# Side-chain changes in a nanobody designed against an HTH-type transcriptional regulator

The target is a bacterial HTH-type transcriptional regulator.

Target sequence: MSNSSRRAAAARLLKSAALFAALGDGTRLEIVAKLADGSQQSITQLTAGADVTRQAITKHLHVLETAGIVQSTKRGRETLFALQPRSLEEAQRALAAIAVQWDAALGRLKTFVEE

Starting nanobody, numbered sequentially along the chain: QVQLQESGGGLVQAGGSLRLSCAASGRTSTIYAMGWFRQAPGKEREFVATITWSDGDTYYTDSVKGRFTISRDNAKNTVYLQMNSLKPDDTAVYYCAAFLYYDEGDFSEDLVVYWGQGTQVTVSS

In silico complex, binder last:
């Protein structure tokens, strides 16, 4: 693994930091899970069955929208939220880059001890 | 990403008038509606009035209808609350509020995303 490859992987993770921060909450992950089927849902619909208040849901949705994980659309007299999957794919790619570096490190260790 | 700056509070005698102002700055294009809440000593914060950003539709709590008027100046990204015929019961801290989202039939505190710092209105008898 070259130093330039390590630097590129770190830079990708740093650019994804806002996405990871936004996903680092149990309630926000539950919201993402509710939207994973591609549905569009209102604040009232997303609050249904939740362990937290509508105020908390509203604040969490704002965090997710600011991070680009959800998108809001105004339909008449309500706002509907839907998942933006491209942001999640970006986070997945950043984690995959770390996994590649870890596999390479384990391979070097394996080679060393088998010699 | 939106900042709200309130002004216009003060001390006034019963029957008098005040005009509150709230200037919005930052990413104001995301705002759906702006309005006012108030909190009297020992009471929960309550809705007073809202105005929608694009259409100018207004909504008031019953106790202020006919006495308070909410308006906006699009050029200044500012909303106003003209308060006439003030009563001692109107004494409260008045908070400017911005809504980015709308959930049918509701301008409750639950949907407020940005708050101002509050401005004191005191109505003496």
């Amino acid at each position: 693994m070259s130093n330039s490859s390590r630097r590129a992987a770190a830079a990708r993770l740093l650019k994804s930091a806002a996405l990871f921060a936004a996903l680092g909450d149990g309630t926000r992950l539950e919201i993402v899970a509710k939207l994973a089927d591609g549905s569009q849902q209102s604040i009232t619909q997303l609050t249904a069955g939740a362990d937290v208040t509508r105020q908390a849901i509203t604040k969490h949705l704002h965090v997710l929208e600011t991070a680009g994980i959800v998108q809001s659309t105004k339909r008449g007299r309500e706002t509907l939220f839907a998942l933006q999957p491209r942001s999640l794919e970006e986070a997945q790619r950043a984690l995959a880059a770390i996994a590649v570096q870890w596999d390479a490190a384990l391979g070097r260790l394996k080679t060393f001890v088998e010699e | 990403q939106v900042q709200l700056q309130e002004s216009g509070g003060g001390l006034v005698q019963a029957g008098g008038s005040l005009r509150l102002s709230c200037a919005a700055s930052g990413r104001t294009s995301t705002i759906y509606a702006m309005g006012w809440f108030r909190q009297a000593p020992g009471k929960e914060r309550e809705f007073v009035a809202t105005i929608t950003w694009s259409d100018g539709d207004t909504y008031y709590t019953d106790s202020v209808k006919g006495r308070f008027t909410i308006s906006r100046d699009n050029a200044k990204n500012t909303v106003y609350l003209q308060m006439n015929s003030l009563k001692p019961d109107d004494t409260a801290v008045y908070y400017c509020a911005a809504f980015l989202y709308y959930d049918e039939g509701d301008f409750s505190e639950d949907l407020v995303v940005y708050w101002g710092q509050g401005t004191q209105v005191t109505v003496s008898s």

All structures and binding effects described here are computed predictions, and none has been measured.

1. The first candidate combines T30D, L100P and D110E, and ranks lower than the starting design, which remains the incumbent. In the binder's CDR3, E110 keeps the salt bridge to target R54 but loses the packing against it and a backbone hydrogen bond to target T58. P100 trades contact with target H62 for a backbone hydrogen bond to target K74, while position 30 has no lasting contact. Either CDR3 change could be responsible.

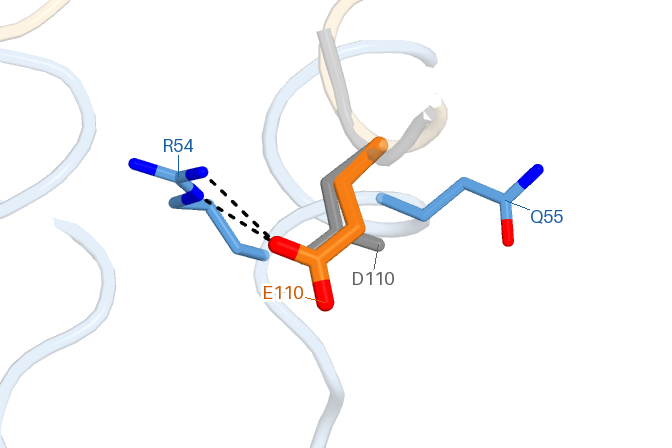
D110E beside target R54 and Q55, with the old side chain gray, the new one orange and target residues blue. Here and below, any dashes link polar atoms that lie close in one sampled model; only those that persist from model to model count as bonds in the text.

2. Together, I31T and E104D are predicted to impair binding greatly, and no reliable complex emerges. Binder I31 has no persistent contact, and E104 bonds to target R77 through its backbone. A shorter side chain might hold its charge awkwardly near target E78, but the contacts do not readily explain so large a loss.

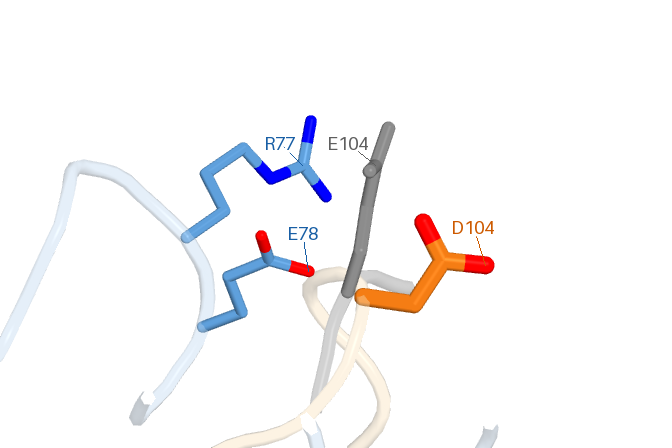
E104D with target R77 and E78.

3. With M34I and L111N, the candidate ranks far lower, and its placement is uncertain. Binder M34 makes no stable contact, whereas L111 rests against target I43 and R54. A polar amide probably substitutes poorly for leucine on this partly nonpolar surface.

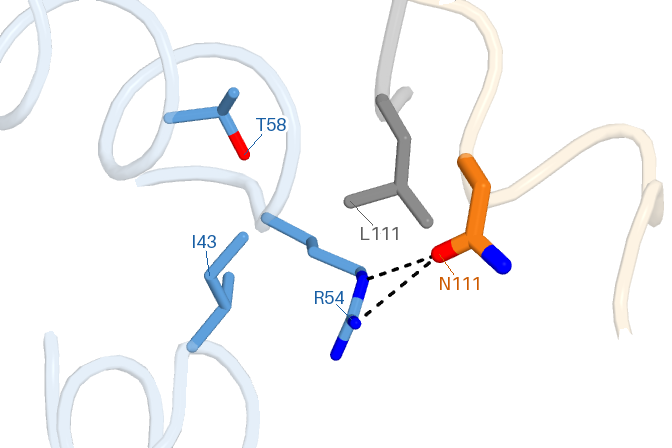
L111N near target I43, R54 and T58.

4. The changes I31L, Y59R and L111A rank far below the incumbent and yield no dependable pose. Alanine is probably too short to fill leucine's place against target I43 and R54. Binder Y59 only grazes target R77, but an arginine there could add charge repulsion.

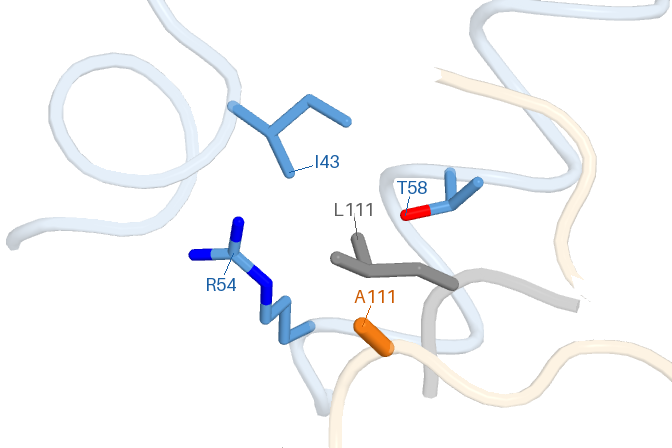
L111A with target I43, R54 and T58.

5. Combining D103Y, L111I and V113A is predicted to impair binding severely, leaving the complex poorly defined. Binder D103 hydrogen-bonds to the backbone and side chain of target T44 and forms a salt bridge with target R54, an arrangement that a bulky, neutral tyrosine is unlikely to reproduce. The other changes may disturb packing against target I43, R54 and H62.

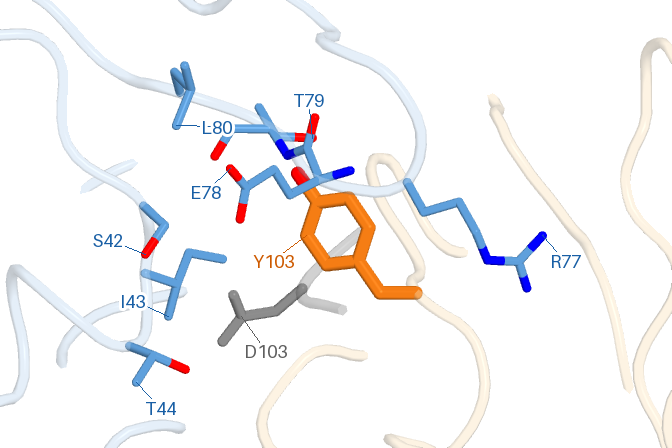
D103Y laid onto the incumbent's pose, near target I43, T44 and E78.

6. A candidate carrying L100I and Y101N ranks far lower and cannot be placed reliably. Binder Y101 lies against target I43, H62, E65, T79 and F81, with hydrogen bonds to H62 and E65. Asparagine lacks the broad ring, which probably matters more than the conservative change at position 100 beside target H62.

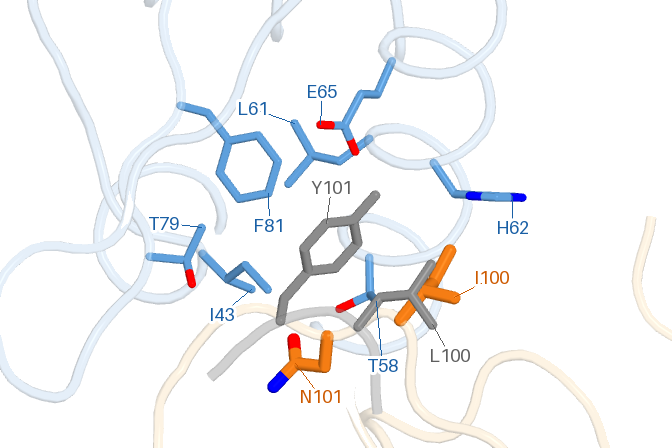
Y101N and L100I among target I43, H62, E65 and F81.

7. Y101M, Y102F and D106S are predicted to impair binding markedly, with no settled pose. Methionine is hydrophobic but supplies neither the ring nor the hydroxyl of binder Y101, and serine cannot keep the salt bridge from D106 to target R54. F102 could in principle retain the backbone bonds to target T79.

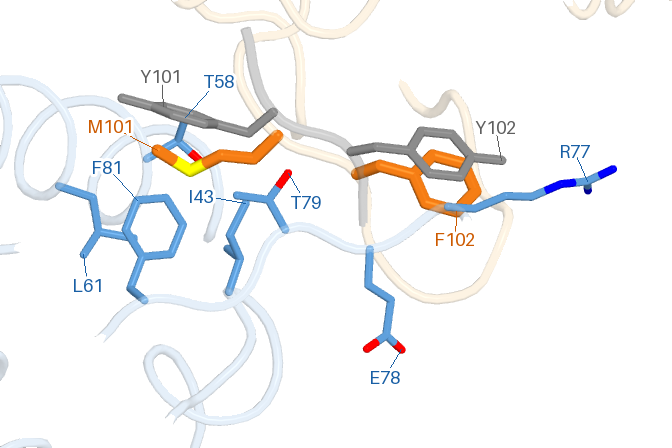
Y101M and Y102F near target I43, R77, T79 and F81.

8. The pair D55E and L100P ranks higher, and this candidate becomes the incumbent. In CDR2, the longer E55 reaches a salt bridge with target K74, while P100 keeps leucine's contact with target H62 and may stiffen the loop. Binder Q1 and E104 gain hydrogen bonds to target T66 and T44 respectively, although D110 and L111 lose some contacts. Proline also appears in the first candidate, so its value may depend on the accompanying changes.

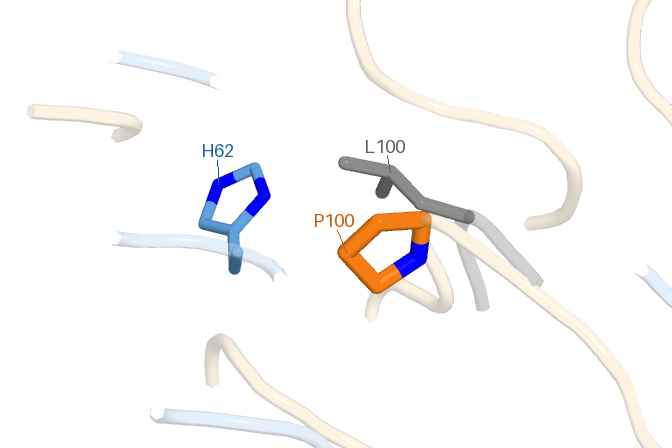
L100P beside target H62.

9. Against the new incumbent, P100T, D106T and E109R rank lower. Binder T100 only brushes target H62, T106 loses the salt bridge to target R54, and R109 finds no lasting partner. The link from binder E55 to target K74 also disappears. Looser packing and lost charge pairing plausibly both contribute.

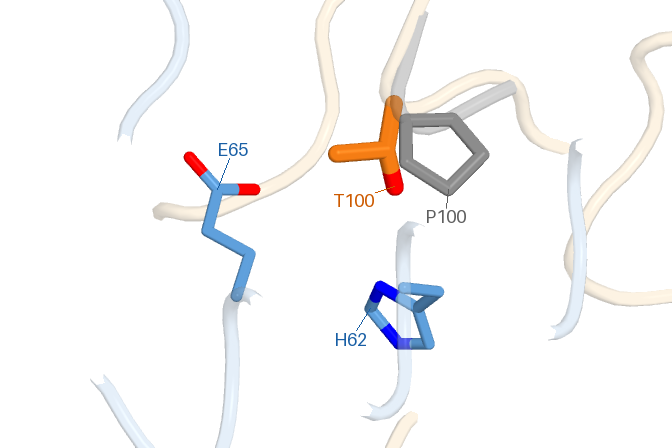
P100T with target H62 and E65.

10. Introducing D103S, D110G and L111R is predicted to impair binding greatly, and the pose becomes unreliable. Binder D103 and D110 both pair with target R54, while L111 lies against it. Removing these acids and adding a positive charge probably turns attraction into repulsion.

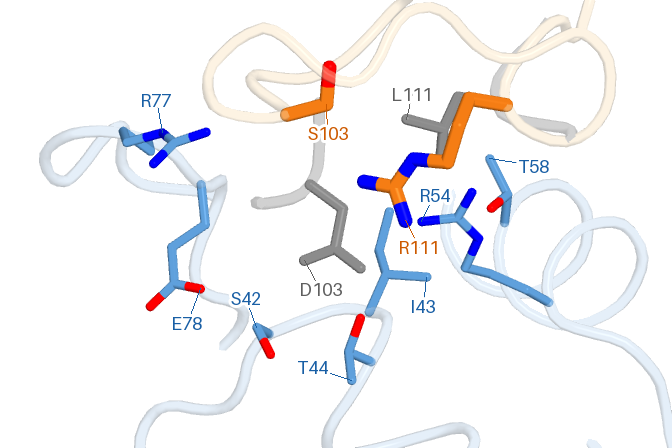
D103S and L111R laid onto the incumbent's pose, near target I43, T44 and R54.

11. The candidate with R27Q, E104H and L111D ranks far lower and lacks a well-defined complex. Although aspartate might pair with target R54, it removes the nonpolar surface of binder L111. Histidine may also disrupt the bonds from E104 to target T44 and R77. Binder R27 has only a marginal contact with target T66 to lose.

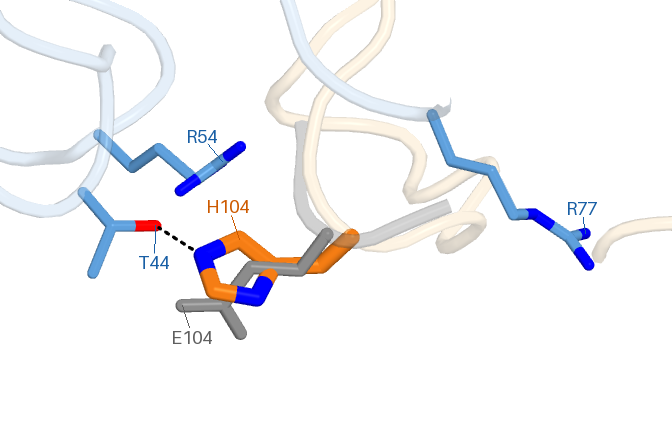
E104H near target T44, R54 and R77.

12. Y101R with Y102A is predicted to impair binding severely, giving no trustworthy placement. Arginine puts a flexible, charged chain where the ring of binder Y101 meets target I43 and F81. Alanine probably gives up the packing of Y102 against target K74 and R77.

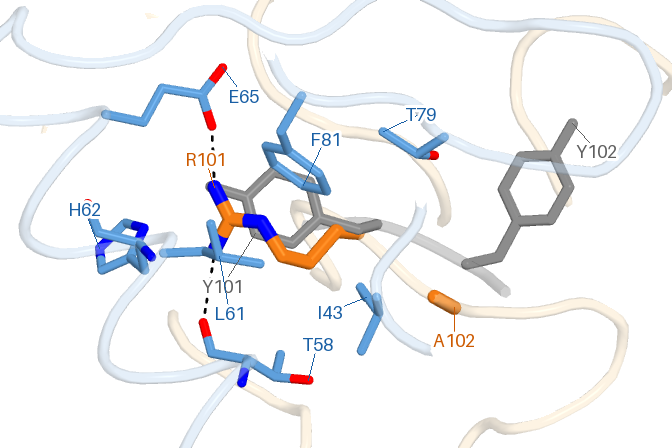
Y101R and Y102A among target I43, H62, E65, T79 and F81.

13. R27K, Y32R and D103T together rank far lower. Binder R32 exchanges packing against target K74 for a salt bridge to target E65 and a hydrogen bond to target S72, and K27 stays peripheral. T103 touches target E78 but loses aspartate's bonds to target T44 and R54, while binder Y101 and Y102 also shed contacts. These CDR3 losses appear to outweigh the new CDR1 bonds.

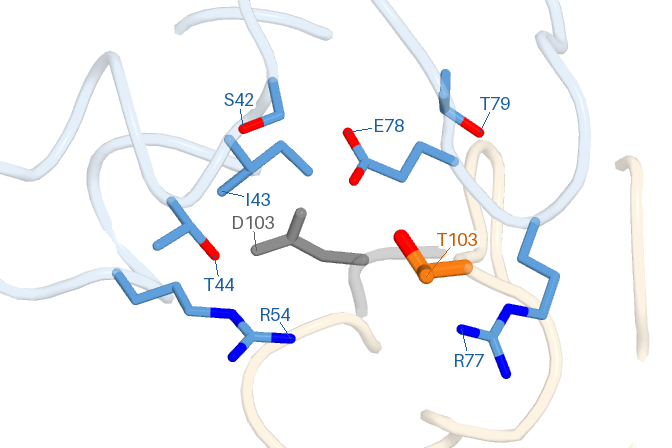
D103T beside target T44, R54 and E78.

14. The combination of Y102I, E104S and S108D is predicted to improve binding and becomes the incumbent. Binder I102 and S104 keep the backbone pairing with target T79 and R77 respectively, so those bonds do not require the original side chains. D108 turns a hydrogen bond with target R54 into a salt bridge, while binder D106 loses its own bridge to that arginine. The new charge pair may help, but its effect is not isolated.

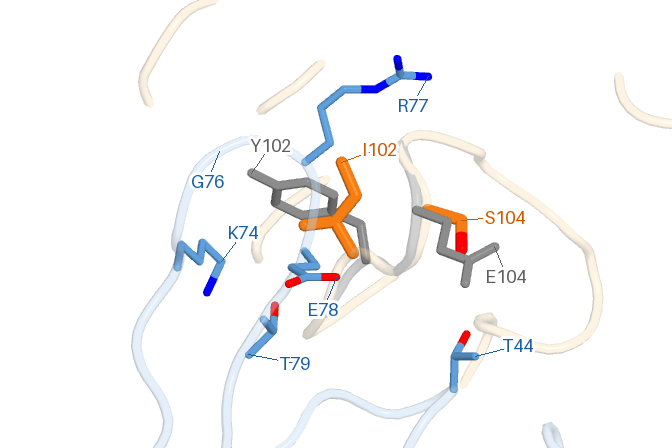
Y102I and E104S near target T44, R77, E78 and T79.

15. Made on this incumbent, Y101F, D103E and L111A rank far lower, with no dependable complex. Phenylalanine lacks the hydroxyl available for bonding to target H62 and E65, glutamate may overreach the site at target T44, and alanine offers less to target I43 and R54. Keeping the ring and the charge is not enough in this combination.

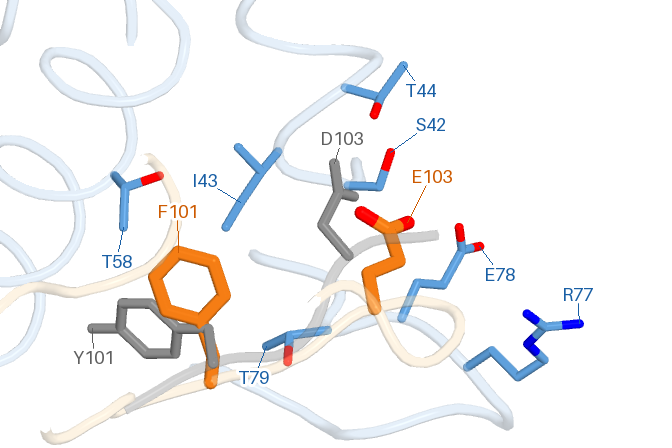
Y101F and D103E laid onto the incumbent's pose, near target I43, T44 and T79.

16. A candidate bearing Y101R, D103F and D108W is predicted to impair binding greatly, and its position is unresolved. It loses the tyrosine ring at binder position 101 and replaces acids paired with target R54 by large aromatics. Added bulk seems a poor substitute for these polar interactions.

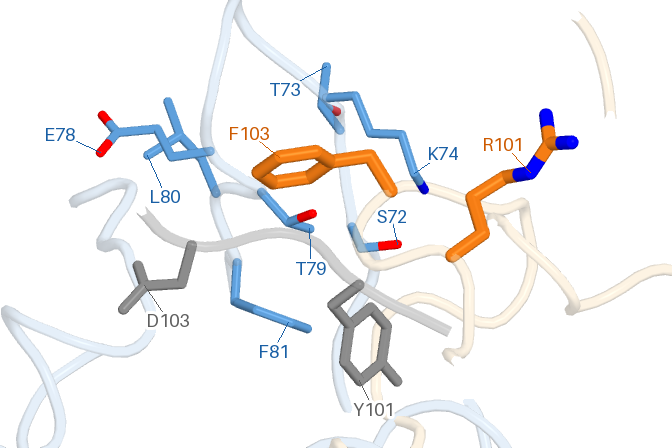
D103F and Y101R laid onto the incumbent's pose, near target K74, E78, T79 and F81.

17. With G105V, D110R and L111F, the design ranks far lower and has no reliable pose. Valine may strain the loop where binder G105 bonds to the backbone of target R77. R110 reverses a charge facing target R54, and phenylalanine may crowd leucine's site beside target I43.

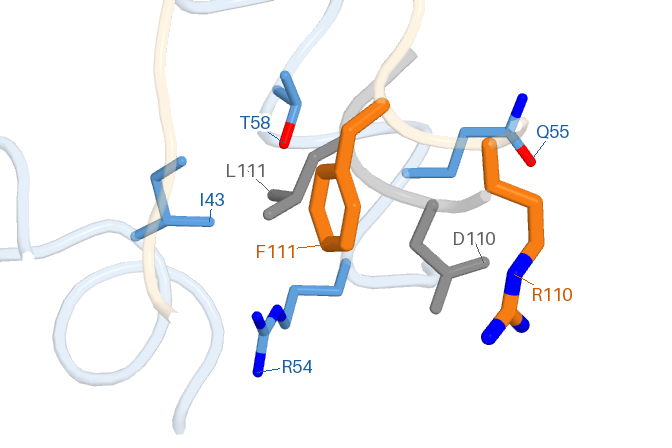
L111F and D110R with target I43, R54 and Q55.

18. D108E, D110S and L111A are predicted to impair binding markedly, leaving the placement uncertain. Binder E108 keeps its charge, but S110 cannot form a salt bridge with target R54, and A111 offers little packing there or against target I43. The loop probably needs both kinds of contact around this arginine.

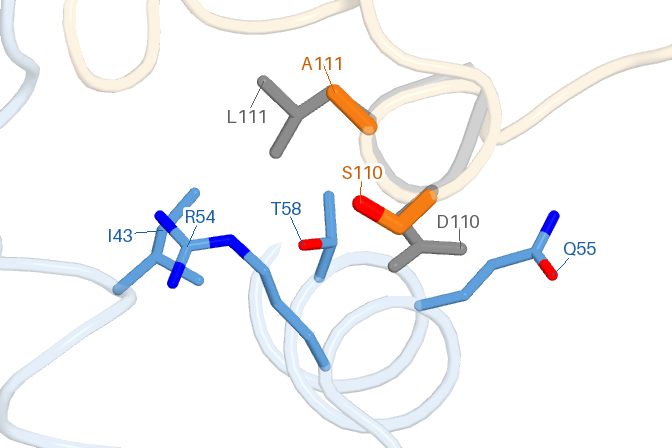
D110S and L111A near target I43, R54 and Q55.

The best design is candidate 14, which carries D55E, L100P, Y102I, E104S and S108D. It ranks far higher than the starting nanobody, and its interface is predicted with confidence.

Final sequence: QVQLQESGGGLVQAGGSLRLSCAASGRTSTIYAMGWFRQAPGKEREFVATITWSEGDTYYTDSVKGRFTISRDNAKNTVYLQMNSLKPDDTAVYYCAAFPYIDSGDFDEDLVVYWGQGTQVTVSS

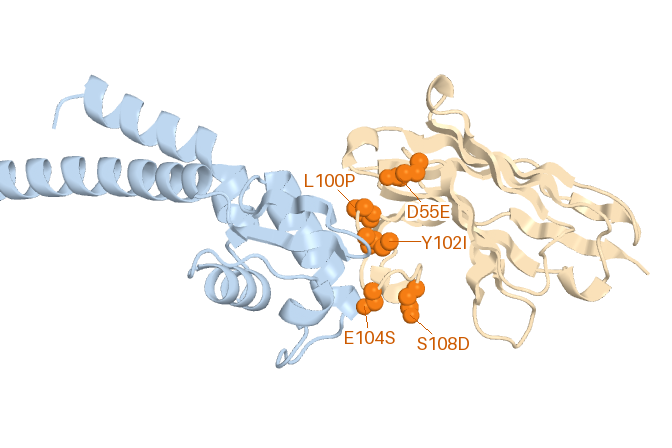
The final complex, with the target pale blue, the binder pale orange and side chains that differ from the start as orange spheres.

The predictions favor an interface carried mainly by CDR3. Binder position 101 suits tyrosine, which packs against target I43 and F81 and hydrogen-bonds to target H62 and E65. Position 103 suits a short acid linking target T44 and R54. Binder D108 and D110 add negative charge around that arginine, and L111 supplies nonpolar contact with it and with target I43. Every candidate that alters binder Y101, D103 or L111 ranks far lower, although none tests such a change alone.

There is more latitude at binder positions 102 and 104, where isoleucine and serine preserve the backbone pairing that, together with G105, holds target T79 and R77. Binder P100, V113 and Y114 cover target H62, and binder Y32 rests against target K74. The salt bridge from binder E55 is not among the final contacts, so its role is uncertain. The predictions argue against removing acids or adding positive charge around target R54, against changing the size or polarity of binder L111, and against trading the central CDR3 interactions for new contacts elsewhere.